Student: The target is a DUF222 domain-containing protein from Actinomycetota.

Target sequence: MSRPAPPSGAAPPAQAFTSDGEVIDLPPLAREICARYRSEFPDEEERYGPVGIEWCLHDNQYLLAWAIQDARDATVVLSDQAVWLAGILKARDFPVARLARNLEIASEVVRSSPALRELADSTSEHLAASAVTVAALP

Starting binder: SEEDKLAAQALAIISQLRSAFGDKEEIRKIYKFAQKQFSKLGGELAEKYFYAVSSEVQKVLSAN

Predicted structure:
């Protein structure tokens, strides 16, 4: 069963902010993550088509926003969100190990990105730790 | 109906998040409560409310 289009009225965040209030544009980061992710899992292009790309971008904009907020303070705890998302994906028969791999790719992209400025290392660490947490789920 | 009750809960949580604007500890408490309420849901309802609440949290955290 193909995954439906992203829910209406739940547009993903397009921006996050450094501690000093500087803007971090999320879509370019999400596009890089999704390009790498989909090159590792080419079956997803055939199975899900353009809707799959939309969901990859949608979810990665949220994962980035959550990770950046977690790096700034604990208002959002990324690993809790990732575990919740893993449960949703598992209920749809989506391979949870692929969410873990997505988080690893996101960690790599974030670590090398000048856009996150001083938050890059901490945000990358939260993404990598969440990948381990998701990979360990039963 | 049970779905109507869940929709009402989601709307109440969204209203509480808006009222908590500027209070990060309160936003965190409300968000954790929402996770507990909706983590029991299966499939499509869990996805719907997961993203609706998550979207509102990002909005209230982004404003100022």
């Amino acid at each position: 069963m193909s995954r439906p289009a992203p829910p209406s009225g739940a547009a993903p965040p397009a921006q996050a902010f450094t501690s000093d209030g500087e803007v971090i544009d999320l879509p370019p980061l999400a596009r890089e993550i999704c390009a790498r992710y989909r090159s590792e899992f080419p079956d997803e292009e055939e199975r899900y088509g353009p809707v799959g790309i939309e969901w990859c971008l949608h979810d990665n904009q949220y994962l980035l926003a959550w990770a950046i907020q977690d790096a700034r303070d604990a208002t959002v705890v990324l690993s809790d969100q990732a575990v919740w998302l893993a449960g949703i994906l598992k209920a749809r028969d989506f391979p949870v190990a692929r969410l873990a791999r997505n988080l690893e790719i996101a960690s790599e992209v974030v670590r090398s990105s000048p856009a996150l400025r001083e938050l890059a290392d901490s945000t990358s660490e939260h993404l990598a730790a969440s990948a381990v947490t998701v990979a360990a789920l039963p | 109906s049970e779905e109507d009750k869940l929709a009402a809960q989601a709307l109440a949580i969204i209203s509480q998040l808006r009222s908590a604007f500027g209070d990060k500890e309160e936003i965190r408490k409300i968000y954790k409560f929402a996770q507990k309420q909706f983590s029991k849901l299966g499939g499509e309802l869990a996805e719907k409310y997961f993203y609706a609440v998550s979207s509102e949290v990002q909005k209230v955290l982004s404003a100022n």

All structures and binding outcomes here are predictions from modeled complexes, not measurements.

The binder's Phe50 rests against the target's Trp66, Trp84, Leu85 and Ile88, and its Ser54 against Tyr62. Do F50L and S54D together undermine binding?

Tutor: Yes, severely, in the prediction, which yields no reliable pose. Leucine may underfill that hydrophobic patch, or aspartate may resist burial; either could be responsible.

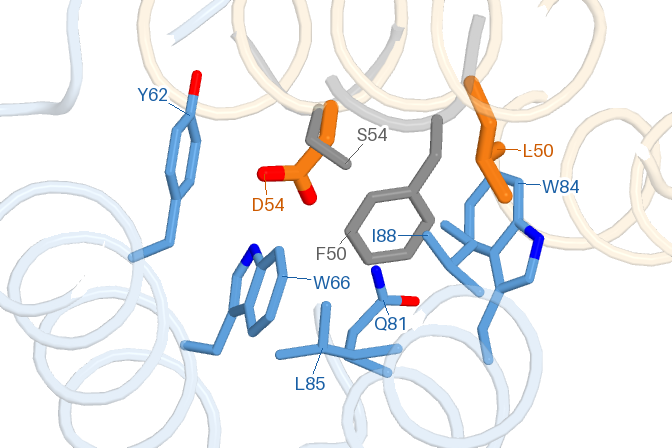
F50L and S54D overlaid on the parent pose near Tyr62, Trp66 and Trp84, with old side chains gray, new ones orange and target residues blue. Each close-up shows one of several predicted models, with close polar atoms joined by dashes; only those that persist from model to model count as bonds in the text.

Student: The binder's Arg28 hydrogen-bonds to the target's Ala74 backbone and lies against Thr75. Does R28I hurt or help?

Tutor: It hurts predicted binding badly, leaving the placement uncertain. Isoleucine's side chain cannot donate that hydrogen bond, which may matter.

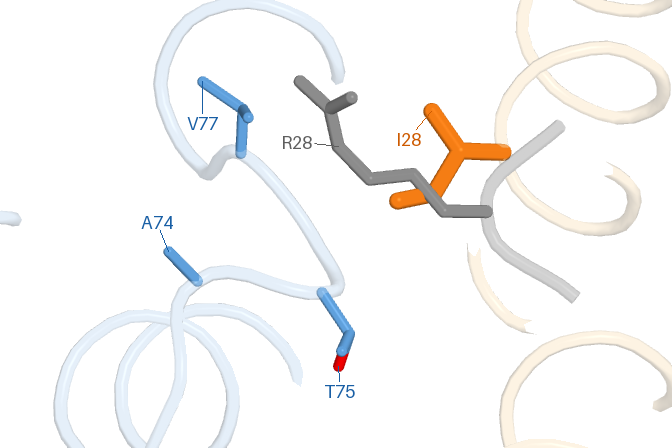
R28I beside the target's Ala74, Thr75 and Val77.

Student: Is R28V, at the same site, better, worse or the same as the parent sequence?

Tutor: Predicted worse, again without a dependable pose. Short, branched side chains probably lack arginine's reach toward this target loop.

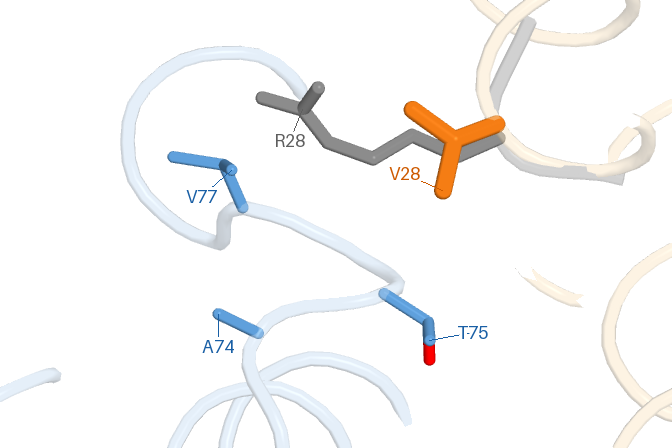
R28V with the target's Ala74, Thr75 and Val77.

Student: The binder's Leu61 touches the target's Gln69 and Thr75. Is binding impaired by L61F combined with F50L?

Tutor: Yes, heavily, according to the model, which settles on no arrangement. Both mutants containing F50L fare poorly, casting suspicion on it without isolating it.

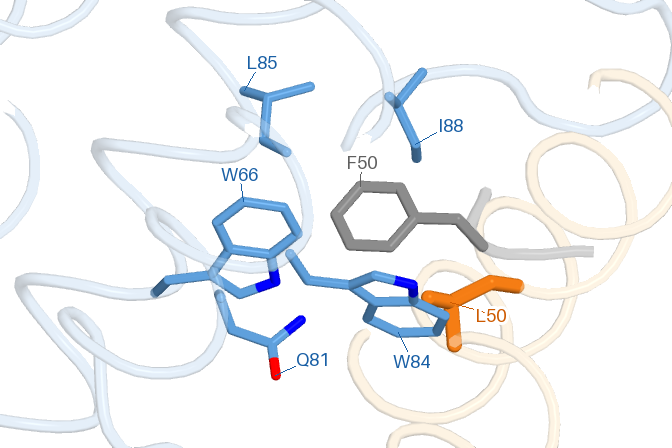
F50L overlaid on the parent pose near the target's Trp66, Trp84, Leu85 and Ile88.

Student: The binder's Ser55 shares a backbone hydrogen bond with the target's Tyr62. What happens to affinity with S55I?

Tutor: Predicted affinity falls, and the pose becomes uncertain. A bulkier side chain may prevent the close approach that bond requires.

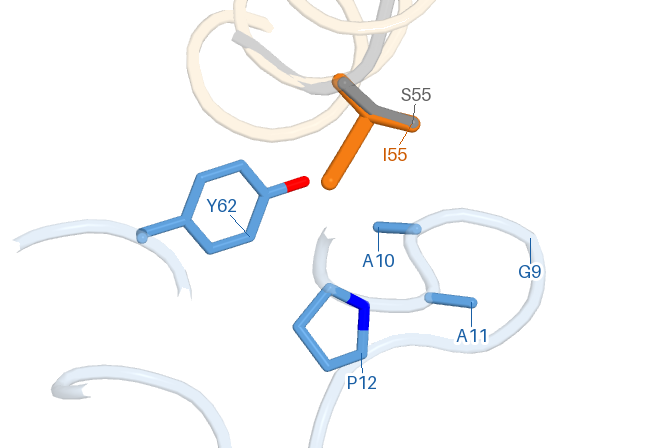
S55I overlaid on the parent pose near the target's Ala10, Ala11 and Tyr62.

Student: The binder's Ser39, in its second helix, only grazes the target's Trp84. Does S39G undermine what the parent sequence does well?

Tutor: No, it brings a large predicted gain and becomes the parent sequence. Gly39 still just grazes Trp84, while the binder loses Gln35's hydrogen bond to Gln81 and Phe50's contact with Leu85. The contacts don't explain the improvement.

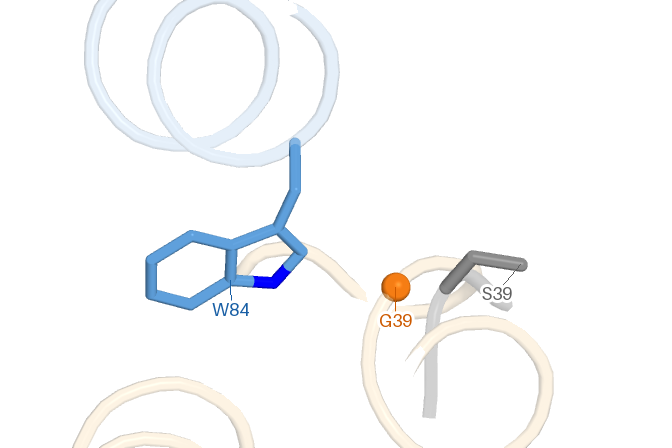
S39G beside the target's Trp84.

Student: Back at the binder's Leu61, against the target's Gln69 and Thr75, say whether L61T hurts or helps.

Tutor: It hurts greatly in the model, with no trustworthy pose. Shorter and more polar, threonine probably cannot reproduce leucine's packing.

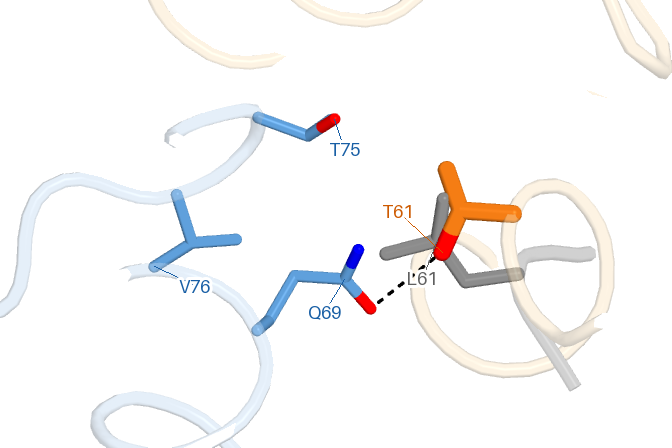
L61T near the target's Gln69, Thr75 and Val76.

Student: The binder's Ala46 brushes the target's Trp84. How does A46L compare with the parent sequence?

Tutor: Its predicted binding is far worse, and its position unresolved. There may be too little room for leucine beside the tryptophan.

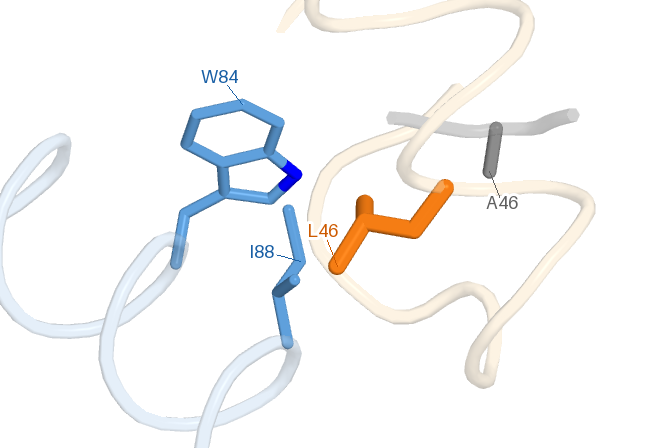
A46L near the target's Trp84 and Ile88.

Student: The binder's Lys36 has no lasting target contact, and its Gln58 now touches the target's Pro13. Is binding impaired by K36E with Q58F?

Tutor: Not at all; predicted binding improves, and both join the parent sequence. Phe58 nestles among the target's Pro13, Tyr62, Ala65 and Trp66, while Glu36 makes no steady contact. The binder's Gln35 regains its hydrogen bond to Gln81, and its Tyr51 adds a backbone one with Tyr62. Aromatic packing plausibly drives the gain, though neither mutation appears alone.

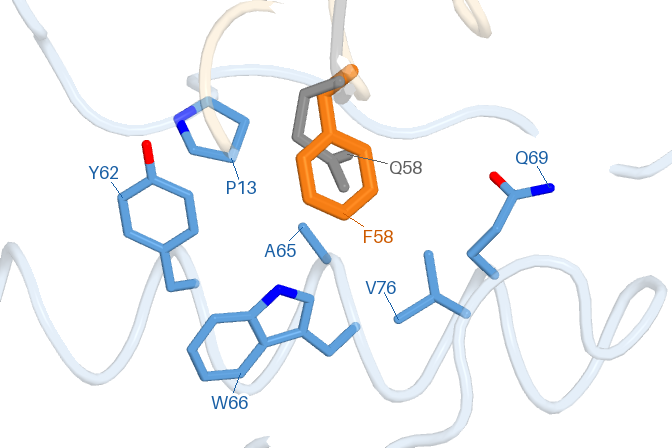
Q58F among the target's Pro13, Tyr62, Ala65 and Trp66.

Student: The binder's Val57 only skims the target's Val76. What does V57Q do to affinity?

Tutor: Expected affinity drops sharply, and no convincing pose emerges. Perhaps a longer, polar side chain disrupts nonpolar packing, but so faint a contact says little.

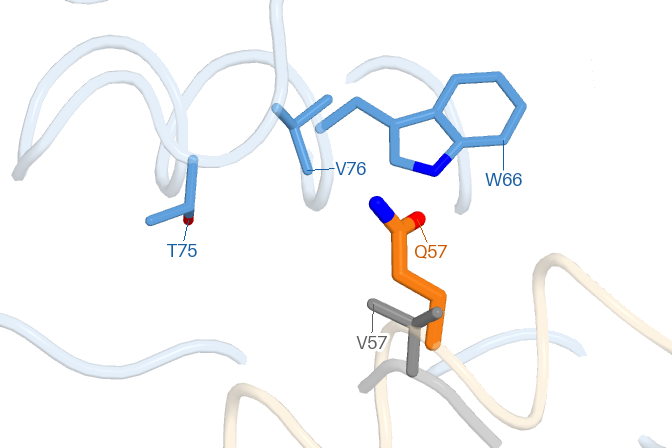
V57Q near the target's Trp66, Thr75 and Val76.

Student: The binder's Ile27 leans on the target's Thr75, while its Ala63 has no regular target contact. Do I27S and A63V undermine the parent sequence?

Tutor: Yes, predicted binding is much weaker, with no clear placement. Serine may leave Thr75 poorly covered, although A63V could contribute.

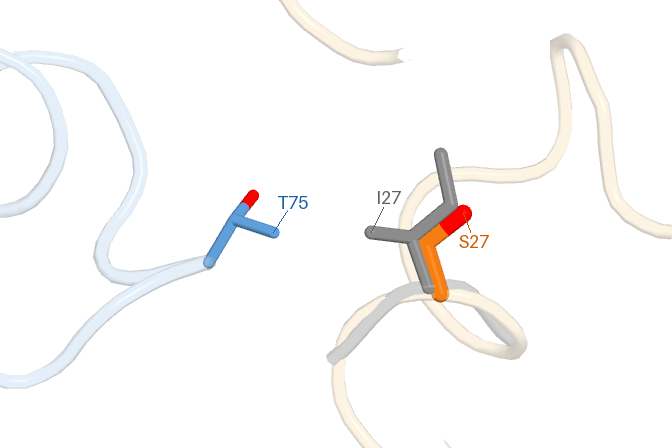
I27S beside the target's Thr75.

Student: The binder's Gln35 touches the target's Asp80 and hydrogen-bonds to its backbone and to Gln81. Does Q35L hurt or help?

Tutor: It helps predicted binding and enters the parent sequence. Leu35 gives up those hydrogen bonds but sits against Asp80 and Trp84. Covering the tryptophan's ring is apparently worth more than polar bonds that water can also supply.

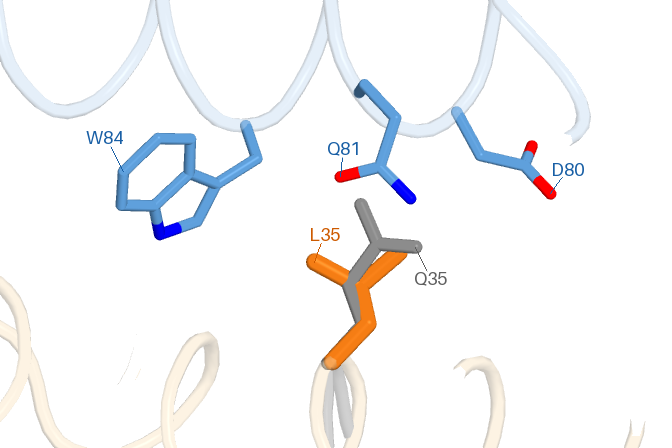
Q35L with the target's Asp80, Gln81 and Trp84.

Student: The binder's Tyr31 now hydrogen-bonds to the target's Trp66 and contacts Val76 and Gln81, while its Ser54 meets Tyr62. Is Y31R with S54F better, worse or the same?

Tutor: Far worse, the model predicts, and it offers no firm pose. Losing one ring or squeezing in another could each disturb the fit.

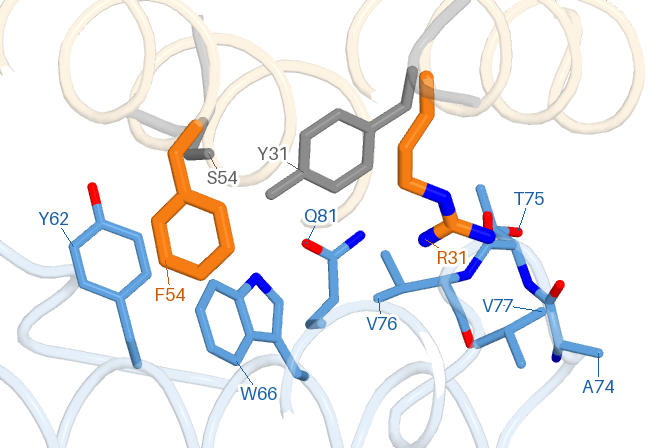
Y31R and S54F overlaid on the parent pose near the target's Tyr62, Trp66, Val76 and Gln81.

Student: The binder's Ala52 lightly touches the target's Ala10. Is binding impaired when S54F is paired with A52L?

Tutor: Yes, predicted binding suffers greatly. Leu52 meets Ala10, Phe54 reaches Trp66 and Gln81, and the binder's Lys48 touches Gly9. But the binder's Tyr31 switches its hydrogen bond from Trp66 to Gln81, and its Ser55 loses the backbone bond with Tyr62. The added bulk seems to shift the interface.

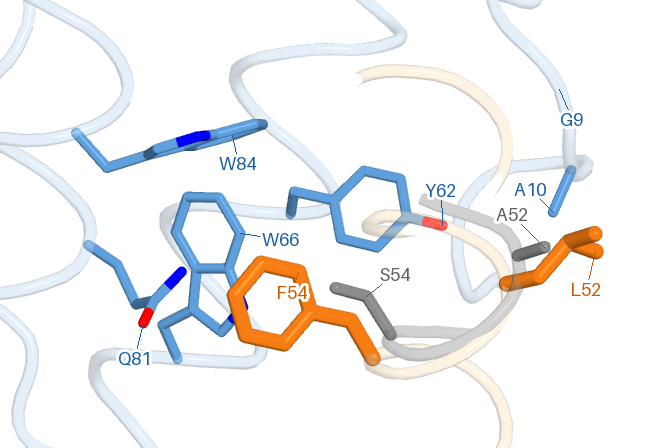
S54F and A52L near the target's Ala10, Tyr62, Trp66 and Gln81.

Student: What happens to affinity with S54F alone, replacing the serine that meets the target's Tyr62?

Tutor: Computed affinity falls steeply. Phe54 touches the target's Tyr62, Trp66, Gln81 and Trp84, yet the binder's Tyr31 again trades Trp66 for Gln81, its Ile27 leaves Thr75, and its Glu47 leaves Trp84. The ring probably wedges other contacts apart, so touching more residues need not mean fitting better.

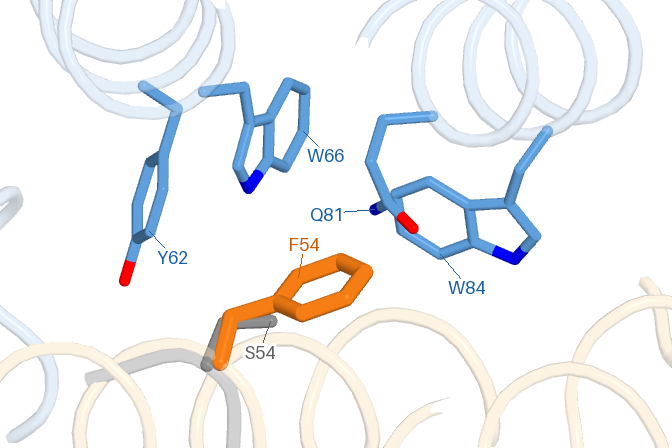
S54F among the target's Tyr62, Trp66, Gln81 and Trp84.

Student: The binder's Phe21 sits in a loop with no consistent target contact. Does F21V undermine binding?

Tutor: No, it keeps pace in the prediction, and the parent sequence stays unchanged. Val21 also stays clear of the target, which may explain the tolerance. The binder's Tyr51 gains a contact with Pro7, without evident benefit.

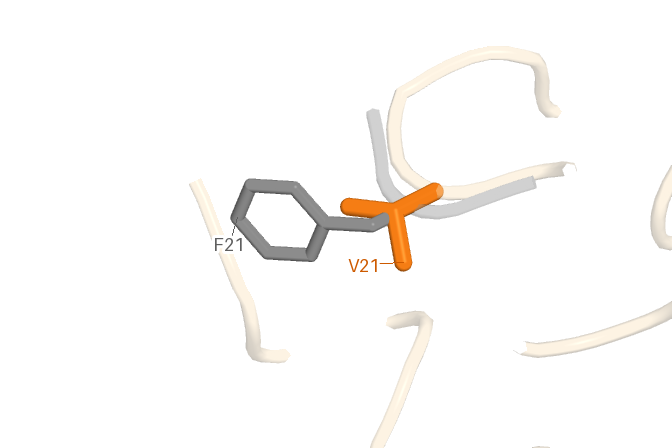
F21V, with no target residue close enough to be drawn.

Student: The binder's Arg28 now just rests on the target's Thr75, and its Phe58 contacts Pro13, Tyr62, Ala65 and Trp66. Do R28K and F58M together hurt or help?

Tutor: They hurt predicted binding severely, leaving no credible pose. Methionine lacks the flat ring, and lysine keeps the charge but not arginine's broad tip. Either loss might be responsible.

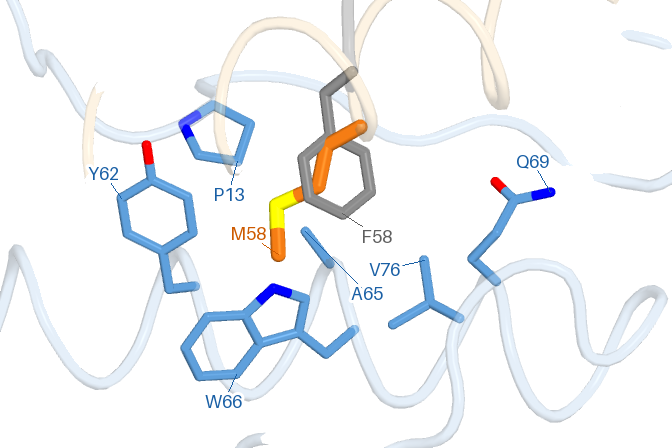
F58M overlaid on the parent pose among the target's Pro13, Tyr62, Ala65 and Trp66.

Student: Is Y31R alone better, worse or the same, given the tyrosine's hydrogen bond to the target's Trp66 and contacts with Val76 and Gln81?

Tutor: Far worse, by prediction. Arg31 keeps those contacts and hydrogen-bonds to Gln81, but not to Trp66. The binder also loses Glu47's contact with Trp84 and Ser55's backbone bond with Tyr62. Tyrosine's rigid ring and hydroxyl probably hold an alignment that flexible arginine cannot.

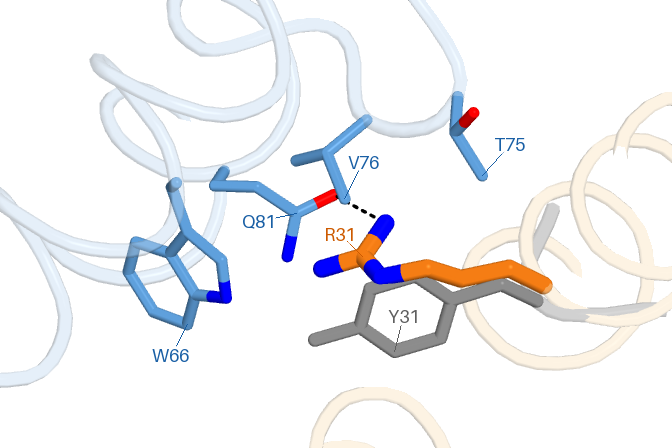
Y31R near the target's Trp66, Val76 and Gln81.

Student: Which design is best overall?

Tutor: The one carrying Q35L, K36E, S39G and Q58F. It is predicted to bind far better than the starting binder, with a confidently modeled interface.

Final sequence: SEEDKLAAQALAIISQLRSAFGDKEEIRKIYKFALEQFGKLGGELAEKYFYAVSSEVFKVLSAN

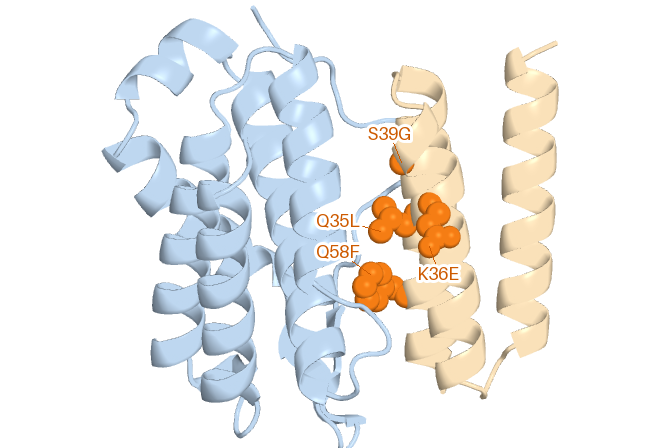
The final complex, with the target pale blue, the binder pale orange and side chains that differ from the start as orange spheres.

Student: What does this target want from a binder?

Tutor: The predictions favor nonpolar and aromatic packing around the target's Tyr62, Trp66 and Trp84, supplied by the binder's second and third helices. That means Tyr31 bonding to Trp66, Leu35 against Trp84 and, on evidence from paired mutations only, rings at 50 and 58.

Around the target's Thr75, they favor keeping the binder's Arg28, Leu61 and probably Ile27. The binder's Tyr51 lies against His58, Tyr62 and Trp84, and its Lys24 and Glu47 form salt bridges with Asp73 and Arg92, though no mutant tests those three positions.

They also favor small binder residues at 46, 54 and 55, valine at 57 and, for unclear reasons, glycine at 39. The changes to avoid are added bulk at those small sites, short branched residues at 28, arginine at 31, and polar replacements at 57 or 61.